The target is a helix-turn-helix domain protein from Hyphomicrobiales: MSTRTLQRKLADVDLAYSDLLDTVRFERSSSLLRDTDTKIIDVSFASGYSDPAHFSRAFRRISGVSPRQFREQSRLRKK

The starting binder is a nanobody (VHH): QVKLQQSGGGLVQPGGSLRLSCAASESTPSLIITGWYRQAPGNQRELVATINFLGITNYADSVKGRFTISRDNAKNTVYLQMNNLEPGDTAVYYCNLRIPRWFGPDTDYWGQGTQVTVSS

Modelled complex:
Amino acid sequence: MSTRTLQRKLADVDLAYSDLLDTVRFERSSSLLRDTDTKIIDVSFASGYSDPAHFSRAFRRISGVSPRQFREQSRLRKK
Amino acid sequence: QVKLQQSGGGLVQPGGSLRLSCAASESTPSLIITGWYRQAPGNQRELVATINFLGITNYADSVKGRFTISRDNAKNTVYLQMNNLEPGDTAVYYCNLRIPRWFGPDTDYWGQGTQVTVSS
């Protein structure tokens, strides 16, 4: 096995691990938004962000909607 | 390493329809955004449509009401149904798979491109 091939295989494993971590982070954030009245700033801190603006941009980049929109839409669908 | 295989382009008369397909060669991450961009000669590549893992869609204004994006998760395939085609839709269509990251830059994969030609 060449060094380049080994490096590629290790990068593939790192991507799979990162996907799992990102999935867990998304599920935690979405649960707080859907199932609690936790303020957005506190959801951002629970998600590992030092400020809510960065959290909101990341959440929108991942989910396609703002944290506030996600909360509103998820509560309407619970009915 | 994800590879995207496109199919379904071709030549069509104005008012006609085409369906583009884009299949991933191997399993993809859960949190993905997939879609199509297009590029006509002399122009920049522009967004056409996207669909994310939650099923949320986004369309360019120029194609709203005429194009529909959908995803078949079982086949790892995304589709673009293009109806009521116009000569201005003539372009090379590229499918895209984006992996948005909680921390760090997004990762993008691109298909090889499929020509769509709407002849007048």
């Amino acid at each position: 096995m060449s060094t380049r091939t080994l490096q590629r295989k290790l990068a593939d494993v790192d991507l799979a691990y990162s996907d799992l971590l990102d999935t867990v982070r998304f599920e935690r954030s979405s649960s707080l938004l859907r199932d609690t009245d936790t303020k957005i700033i506190d959801v951002s801190f629970a998600s590992g962000y030092s400020d809510p603006a960065h959290f909101s941009r990341a959440f929108r980049r991942i989910s396609g909607v703002s944290p506030r929109q996600f909360r509103e839409q998820s509560r309407l669908r619970k009915k | 390493q994800v590879k995207l295989q496109q199919s379904g382009g071709g030549l069509v008369q104005p008012g006609g329809s085409l369906r583009l397909s884009c299949a991933a060669s191997e399993s993809t991450p859960s949190l993905i955004i997939t879609g199509w961009y297009r590029q006509a000669p002399g122009n920049q590549r522009e967004l056409v449509a996207t669909i994310n893992f939650l099923g949320i869609t986004n369309y360019a204004d120029s194609v709203k009401g005429r194009f529909t994006i959908s995803r078949d998760n079982a086949k790892n395939t995304v589709y673009l149904q293009m109806n009521n085609l116009e000569p201005g839709d003539t372009a090379v269509y590229y499918c895209n798979l984006r992996i948005p990251r909680w921390f760090g830059p997004d990762t993008d994969y691109w298909g090889q491109g499929t020509q769509v030609t709407v002849s007048s």

The site is mostly helical. It includes the target's acidic D19 and D22, basic R25 and R61, and hydrophobic F26 and I62, along with a loop carrying G48 and Y49. The nanobody meets it with all three binding loops, CDR1, CDR2 and CDR3. Residues are numbered sequentially along each chain, not by an antibody scheme, and every change is made in the binder.

All structures and binding effects here are computed rather than measured, so they may be mistaken. Each variant is built on and compared with the current lead, which at first is the starting nanobody.

What does T107E do in CDR3?

Prediction: The change is harmless but brings no gain. T107 has no steady contact with the target, and glutamate only grazes target L15, so little is lost or added. The lead stays as it is.

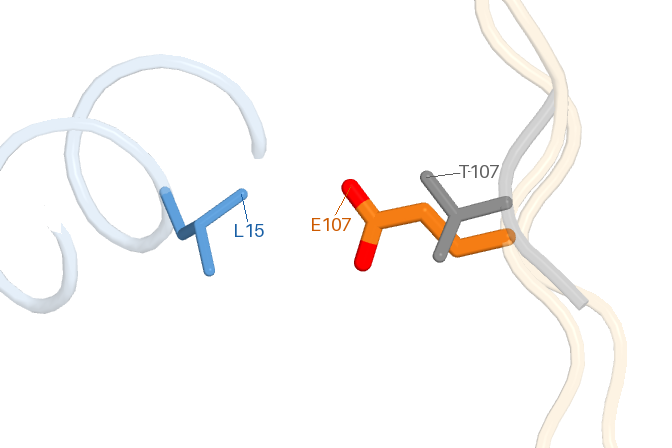
T107E beside target L15, with the old side chain in gray, the new one in orange and target residues in blue. Only one of the repeated predictions is pictured each time, with dashes for its possible hydrogen bonds; the text counts only contacts that most of the models share.

How does the binder fare with F53M in CDR2 and D106E in CDR3 together?

Prediction: The modelled interaction gets much weaker, and the pair is dropped. In the lead, F53 rests against target F26, I62 and S63, while D106 forms a salt bridge with target R61. Methionine gives up the flat ring, and glutamate holds the same charge farther out. The variant has no reliable bound pose, and either change could be responsible.

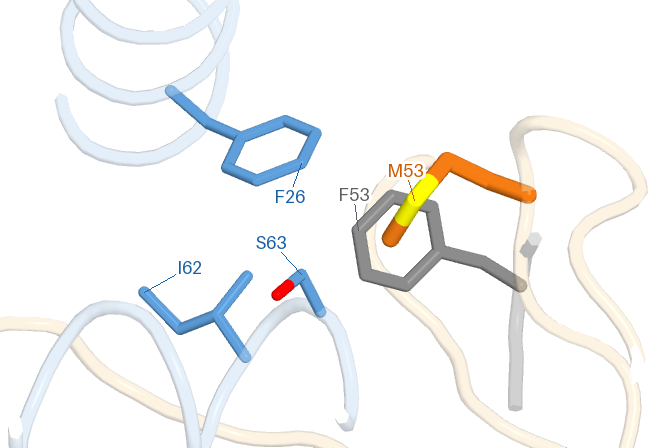
F53M with target F26, I62 and S63.

What happens when W102M puts a flexible chain in place of a CDR3 tryptophan?

Prediction: It is harmful, leaving the binding pose uncertain. W102 lies against a broad surface that includes target R25, F26, Y49, F55 and I62. It also hydrogen-bonds to the backbone of target S47 and, through its own backbone, to target Y49. Methionine is hydrophobic too, but probably cannot stand in for a rigid aromatic face. W102 stays.

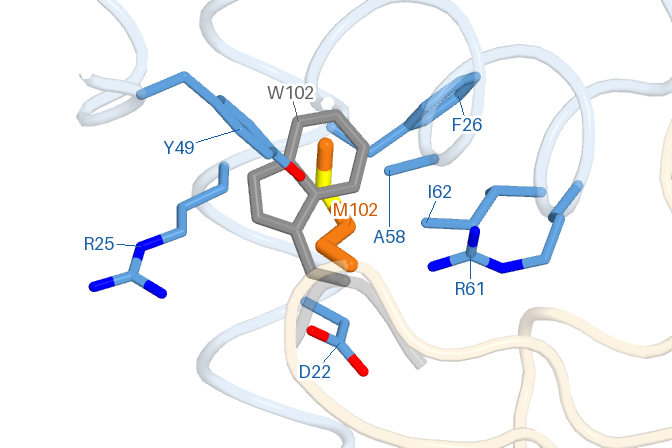
W102M with target D22, R25, F26, Y49, A58, R61 and I62.

And the neighboring change, F103M?

Prediction: The modelled interaction holds about level. F103 packs against target R25, G48 and Y49, whereas methionine keeps only Y49. That nonpolar contact may be enough here, but with no gain the lead retains F103.

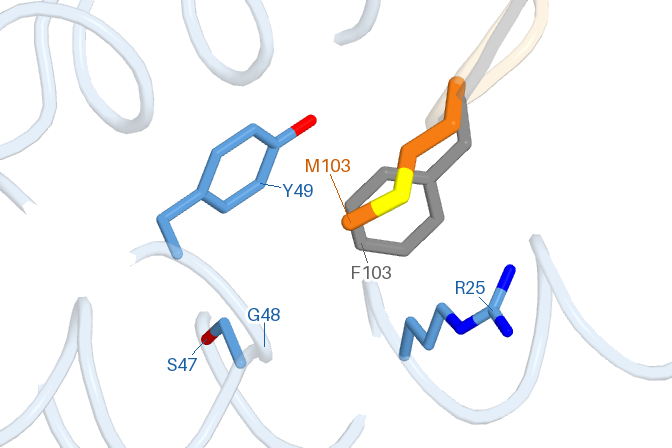
F103M with target R25, S47, G48 and Y49.

What about an amide at that position, F103Q?

Prediction: Modelled binding weakens, and the change is set aside. No dependable pose emerges to replace the ring's contacts with target R25, G48 and Y49. Glutamine is close to methionine in size, so its polarity is the likely problem.

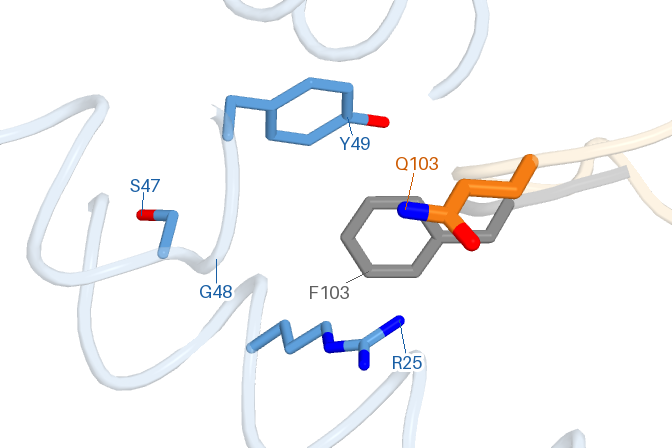
F103Q with target R25, S47, G48 and Y49.

What follows from making W102L and F103I at once?

Prediction: The pair is very harmful and is discarded. Both rings that lie against target R25 and Y49 become branched aliphatic chains, and the model cannot place the binder with confidence. Hydrophobicity alone seems insufficient, although the two effects cannot be separated.

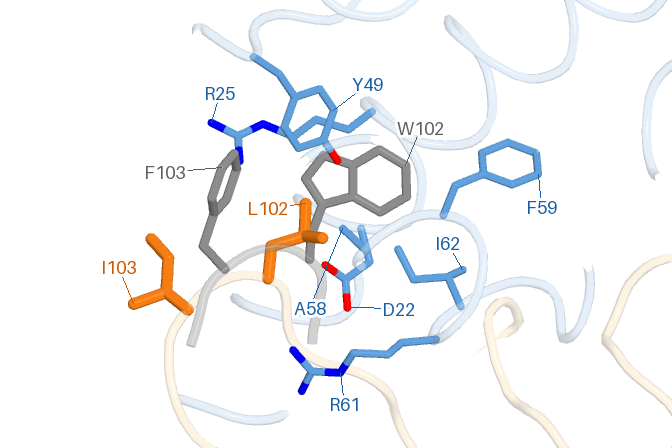
W102L and F103I with target D22, R25, Y49, A58, F59, R61 and I62.

Back in CDR2, what is the effect of F53H?

Prediction: The modelled interaction gets weaker, with no clear pose, so F53 remains. Histidine keeps a ring, but a smaller and more polar one, which probably suits the greasy side chains of target F26 and I62 less well.

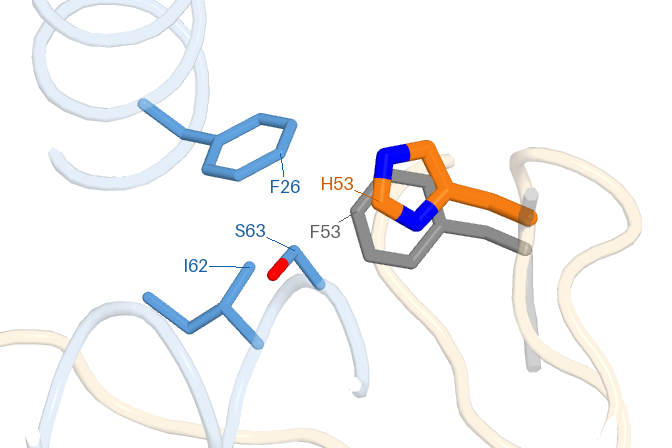
F53H with target F26, I62 and S63.

How does F53Y, which adds a hydroxyl to the ring, compare with the lead?

Prediction: It is very harmful and is not kept. The fit against target F26, I62 and S63 gives way to an uncertain pose. The hydroxyl may lack room or a hydrogen-bonding partner. Together with histidine, this suggests that the spot favors a wholly nonpolar ring.

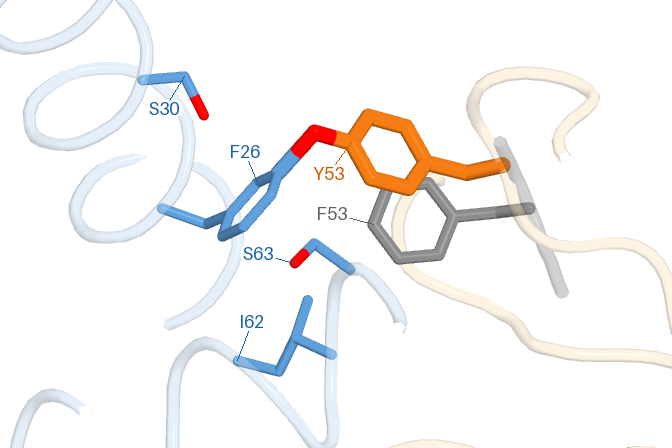
F53Y with target F26, S30, I62 and S63.

One residue along, what does L54F do?

Prediction: Modelled binding drops sharply, and leucine stays. L54 packs against target S63, while the phenylalanine variant finds no convincing pose. A larger, stiffer side chain may crowd this part of CDR2, though the contacts do not establish that.

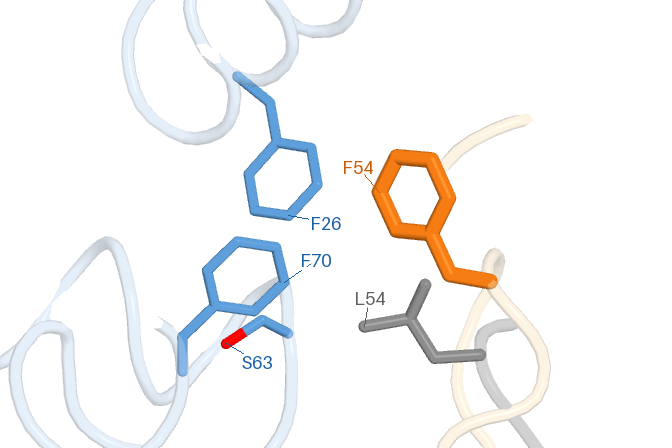
L54F with target F26, S63 and F70.

What comes of exchanging one aromatic residue for another with W102F?

Prediction: The change is helpful, and this variant becomes the current lead. Phenylalanine gives up tryptophan's contacts with target S29, S47, F55 and F59. It keeps target R25, F26, Y49 and I62, preserves the backbone hydrogen bond to Y49, and adds packing against target D22. Elsewhere, binder L31 reaches target I62 and binder R101 settles against target S18. The smaller ring may let the surrounding loops sit better while supplying the flat face that methionine lacks.

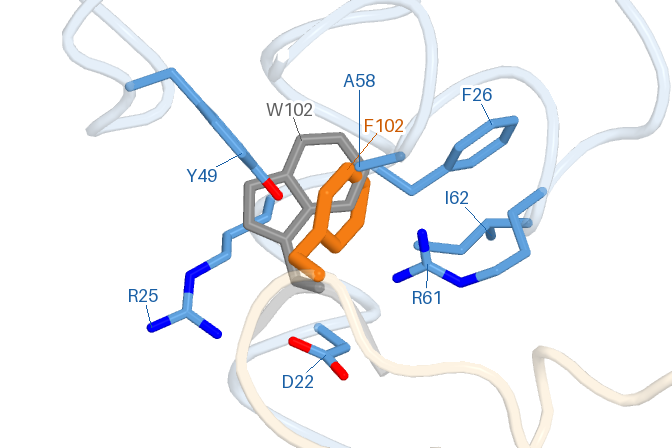
W102F with target D22, R25, F26, Y49, A58, R61 and I62.

With F102 in place, what does I56S do in CDR2?

Prediction: It makes little difference and is not adopted. I56 only brushes target S63 and V65, and serine has no steady contact. Binder P29 picks up target L15, without a net benefit. Position 56 appears to be peripheral.

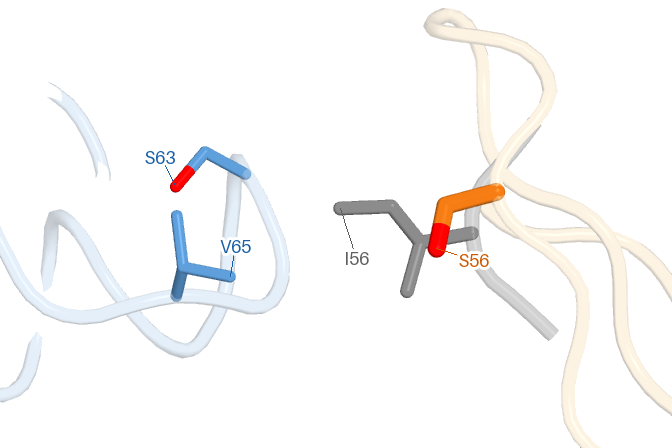
I56S with target S63 and V65.

How does the lead respond to F102V?

Prediction: The modelled interaction becomes far weaker and the pose is in doubt, so F102 stays. Short, branched valine probably cannot span the surface that the ring covers between target D22, R25, F26, Y49 and I62.

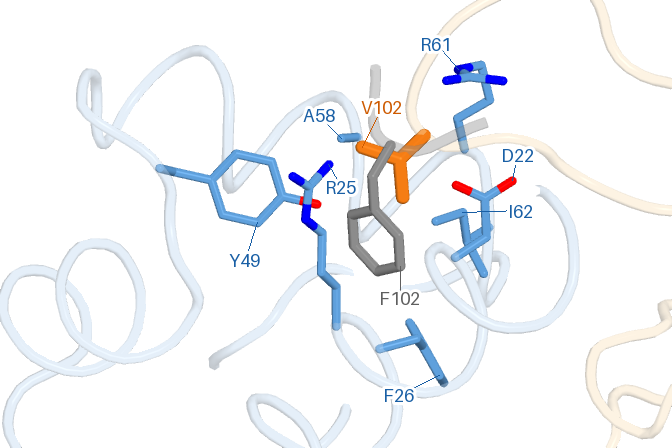
F102V with target D22, R25, F26, Y49, A58, R61 and I62.

What does an amide at position 56, I56N, amount to?

Prediction: The effect is neutral, and the lead keeps I56. Asparagine turns a glancing contact into a hydrogen bond with the backbone of target S63. Binder L54 gains target F26, while binder F53 loses its packing on S63. The shifts may cancel, and a hydrogen bond at an exposed edge often adds little because water competes for it.

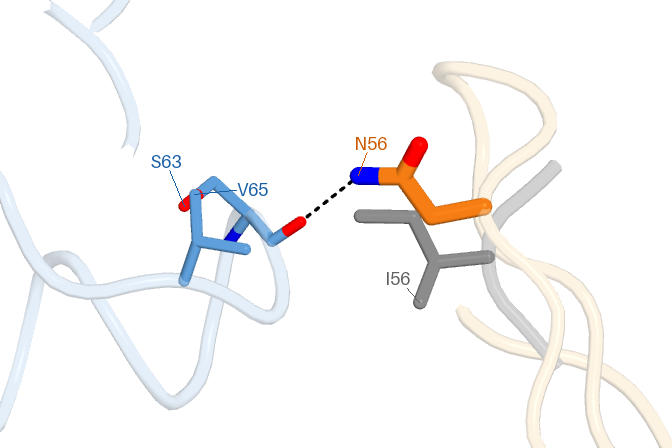
I56N with target S63 and V65.

What happens when P100F replaces a CDR3 proline?

Prediction: The modelled interaction gets stronger, and F100 joins F102 in the current lead. Old and new side chains both pack against target R61 and I62, so the partners alone do not explain the gain. Phenylalanine may cover them more fully, or removing proline may relax the loop. Binder L54 also reaches target F26, but it does so in I56N without any overall benefit.

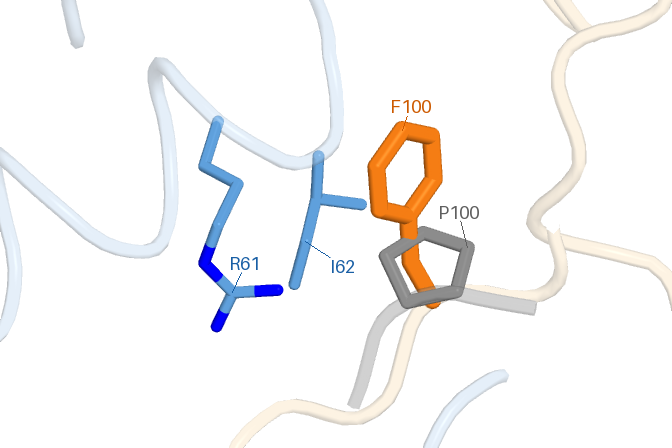
P100F with target R61 and I62.

Over in CDR1, what is the result of S30Y?

Prediction: This change is very harmful and is rejected. Binder S30 hydrogen-bonds to target D19 through its backbone, which tyrosine could in principle do too. Yet the variant has no trustworthy pose, perhaps because a bulky ring cannot fit so close to the target helix.

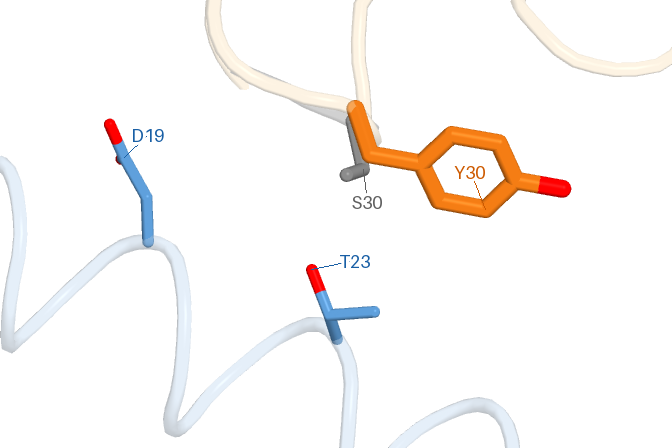
S30Y with target D19 and T23.

What do R101K and T107Y do together in CDR3?

Prediction: The pair is helpful, and both are carried into the current lead. R101 packs against target S18, forms a salt bridge with target D22 and makes a backbone hydrogen bond to target R61. Lysine keeps the D22 and R61 links, adds a salt bridge to target D19, and hydrogen-bonds to the side chain and backbone of S18. Its compact charged tip may fit well among these polar groups.

Where T107 has no steady partner, tyrosine packs against target L15 and hydrogen-bonds to D19. Binder S30 and L31 also gain packing on target T23. Neither change is tested alone, so the credit belongs to the pair.

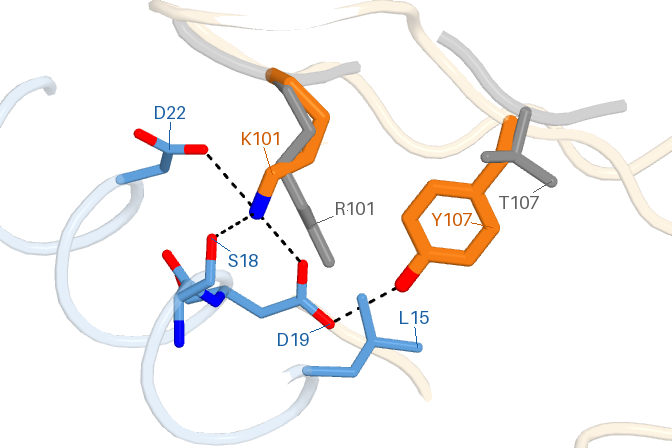
R101K and T107Y with target L15, S18, D19 and D22.

How does the combination of F102L and F103R fare?

Prediction: Modelled binding is much weaker, with no settled pose, and both phenylalanines stay. Leucine removes the ring lying against target F26, Y49 and I62. Arginine replaces the ring on target R25, G48 and Y49, and may be repelled by R25. Both explanations fit earlier variants, but this one cannot distinguish them.

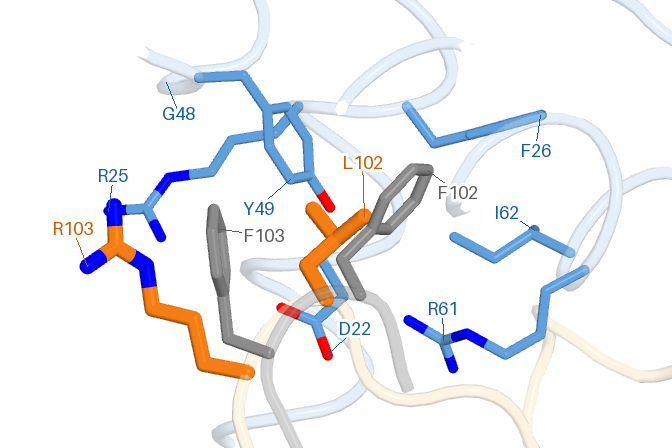
F102L and F103R with target D22, R25, F26, G48, Y49, R61 and I62.

What does F100L do to the lead?

Prediction: It is harmless but no improvement, so F100 is retained. Leucine keeps target I62 and lets go of target R61. Binder I56 gains target G64, while binder S30 loses target T23 and binder L31 loses I62. An aromatic ring seems optional here, provided a hydrophobic side chain covers I62.

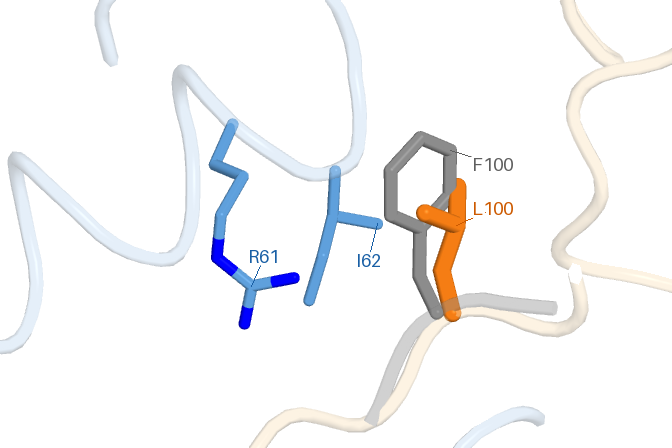
F100L with target R61 and I62.

The best design overall carries P100F, R101K, W102F and T107Y, all in CDR3. It is predicted to bind much more strongly than the starting nanobody, with moderate confidence in the modelled interface.

Its sequence is: QVKLQQSGGGLVQPGGSLRLSCAASESTPSLIITGWYRQAPGNQRELVATINFLGITNYADSVKGRFTISRDNAKNTVYLQMNNLEPGDTAVYYCNLRIFKFFGPDYDYWGQGTQVTVSS

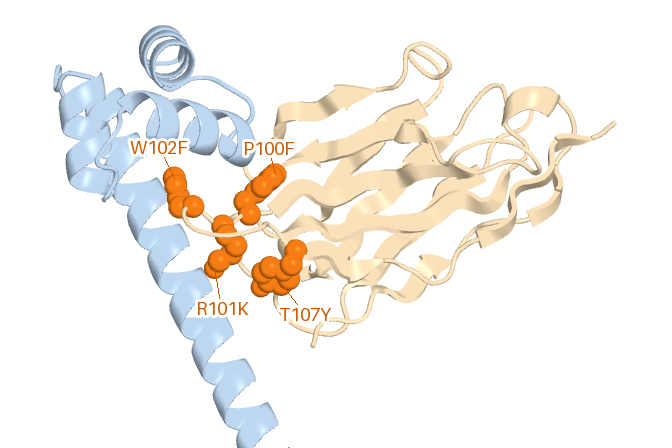
The final complex, with the target in pale blue, the binder in pale orange and the side chains that differ from the start as orange spheres.

For this target, the predictions favor a hydrophobic core over target F26 and I62, formed by binder L31, F53 and F102. Position 102 does best with an aromatic ring, phenylalanine ahead of tryptophan, and position 53 with plain phenylalanine. Beside them, phenylalanine or leucine at 100 covers target I62, and phenylalanine or methionine at 103 rests on target Y49.

Around that core, the favored design pairs K101 with target S18, D19 and D22, together with Y107 against target L15 and D19. It also retains the salt bridge from binder D106 to target R61 and the hydrogen bond from binder N52 to the backbone of target S63, though neither is tested on its own. Position 56 tolerates serine or asparagine without gain. The predictions argue against nonaromatic side chains at 102, polar rings at 53, a polar side chain such as glutamine at 103, and bulky rings at 30 and 54.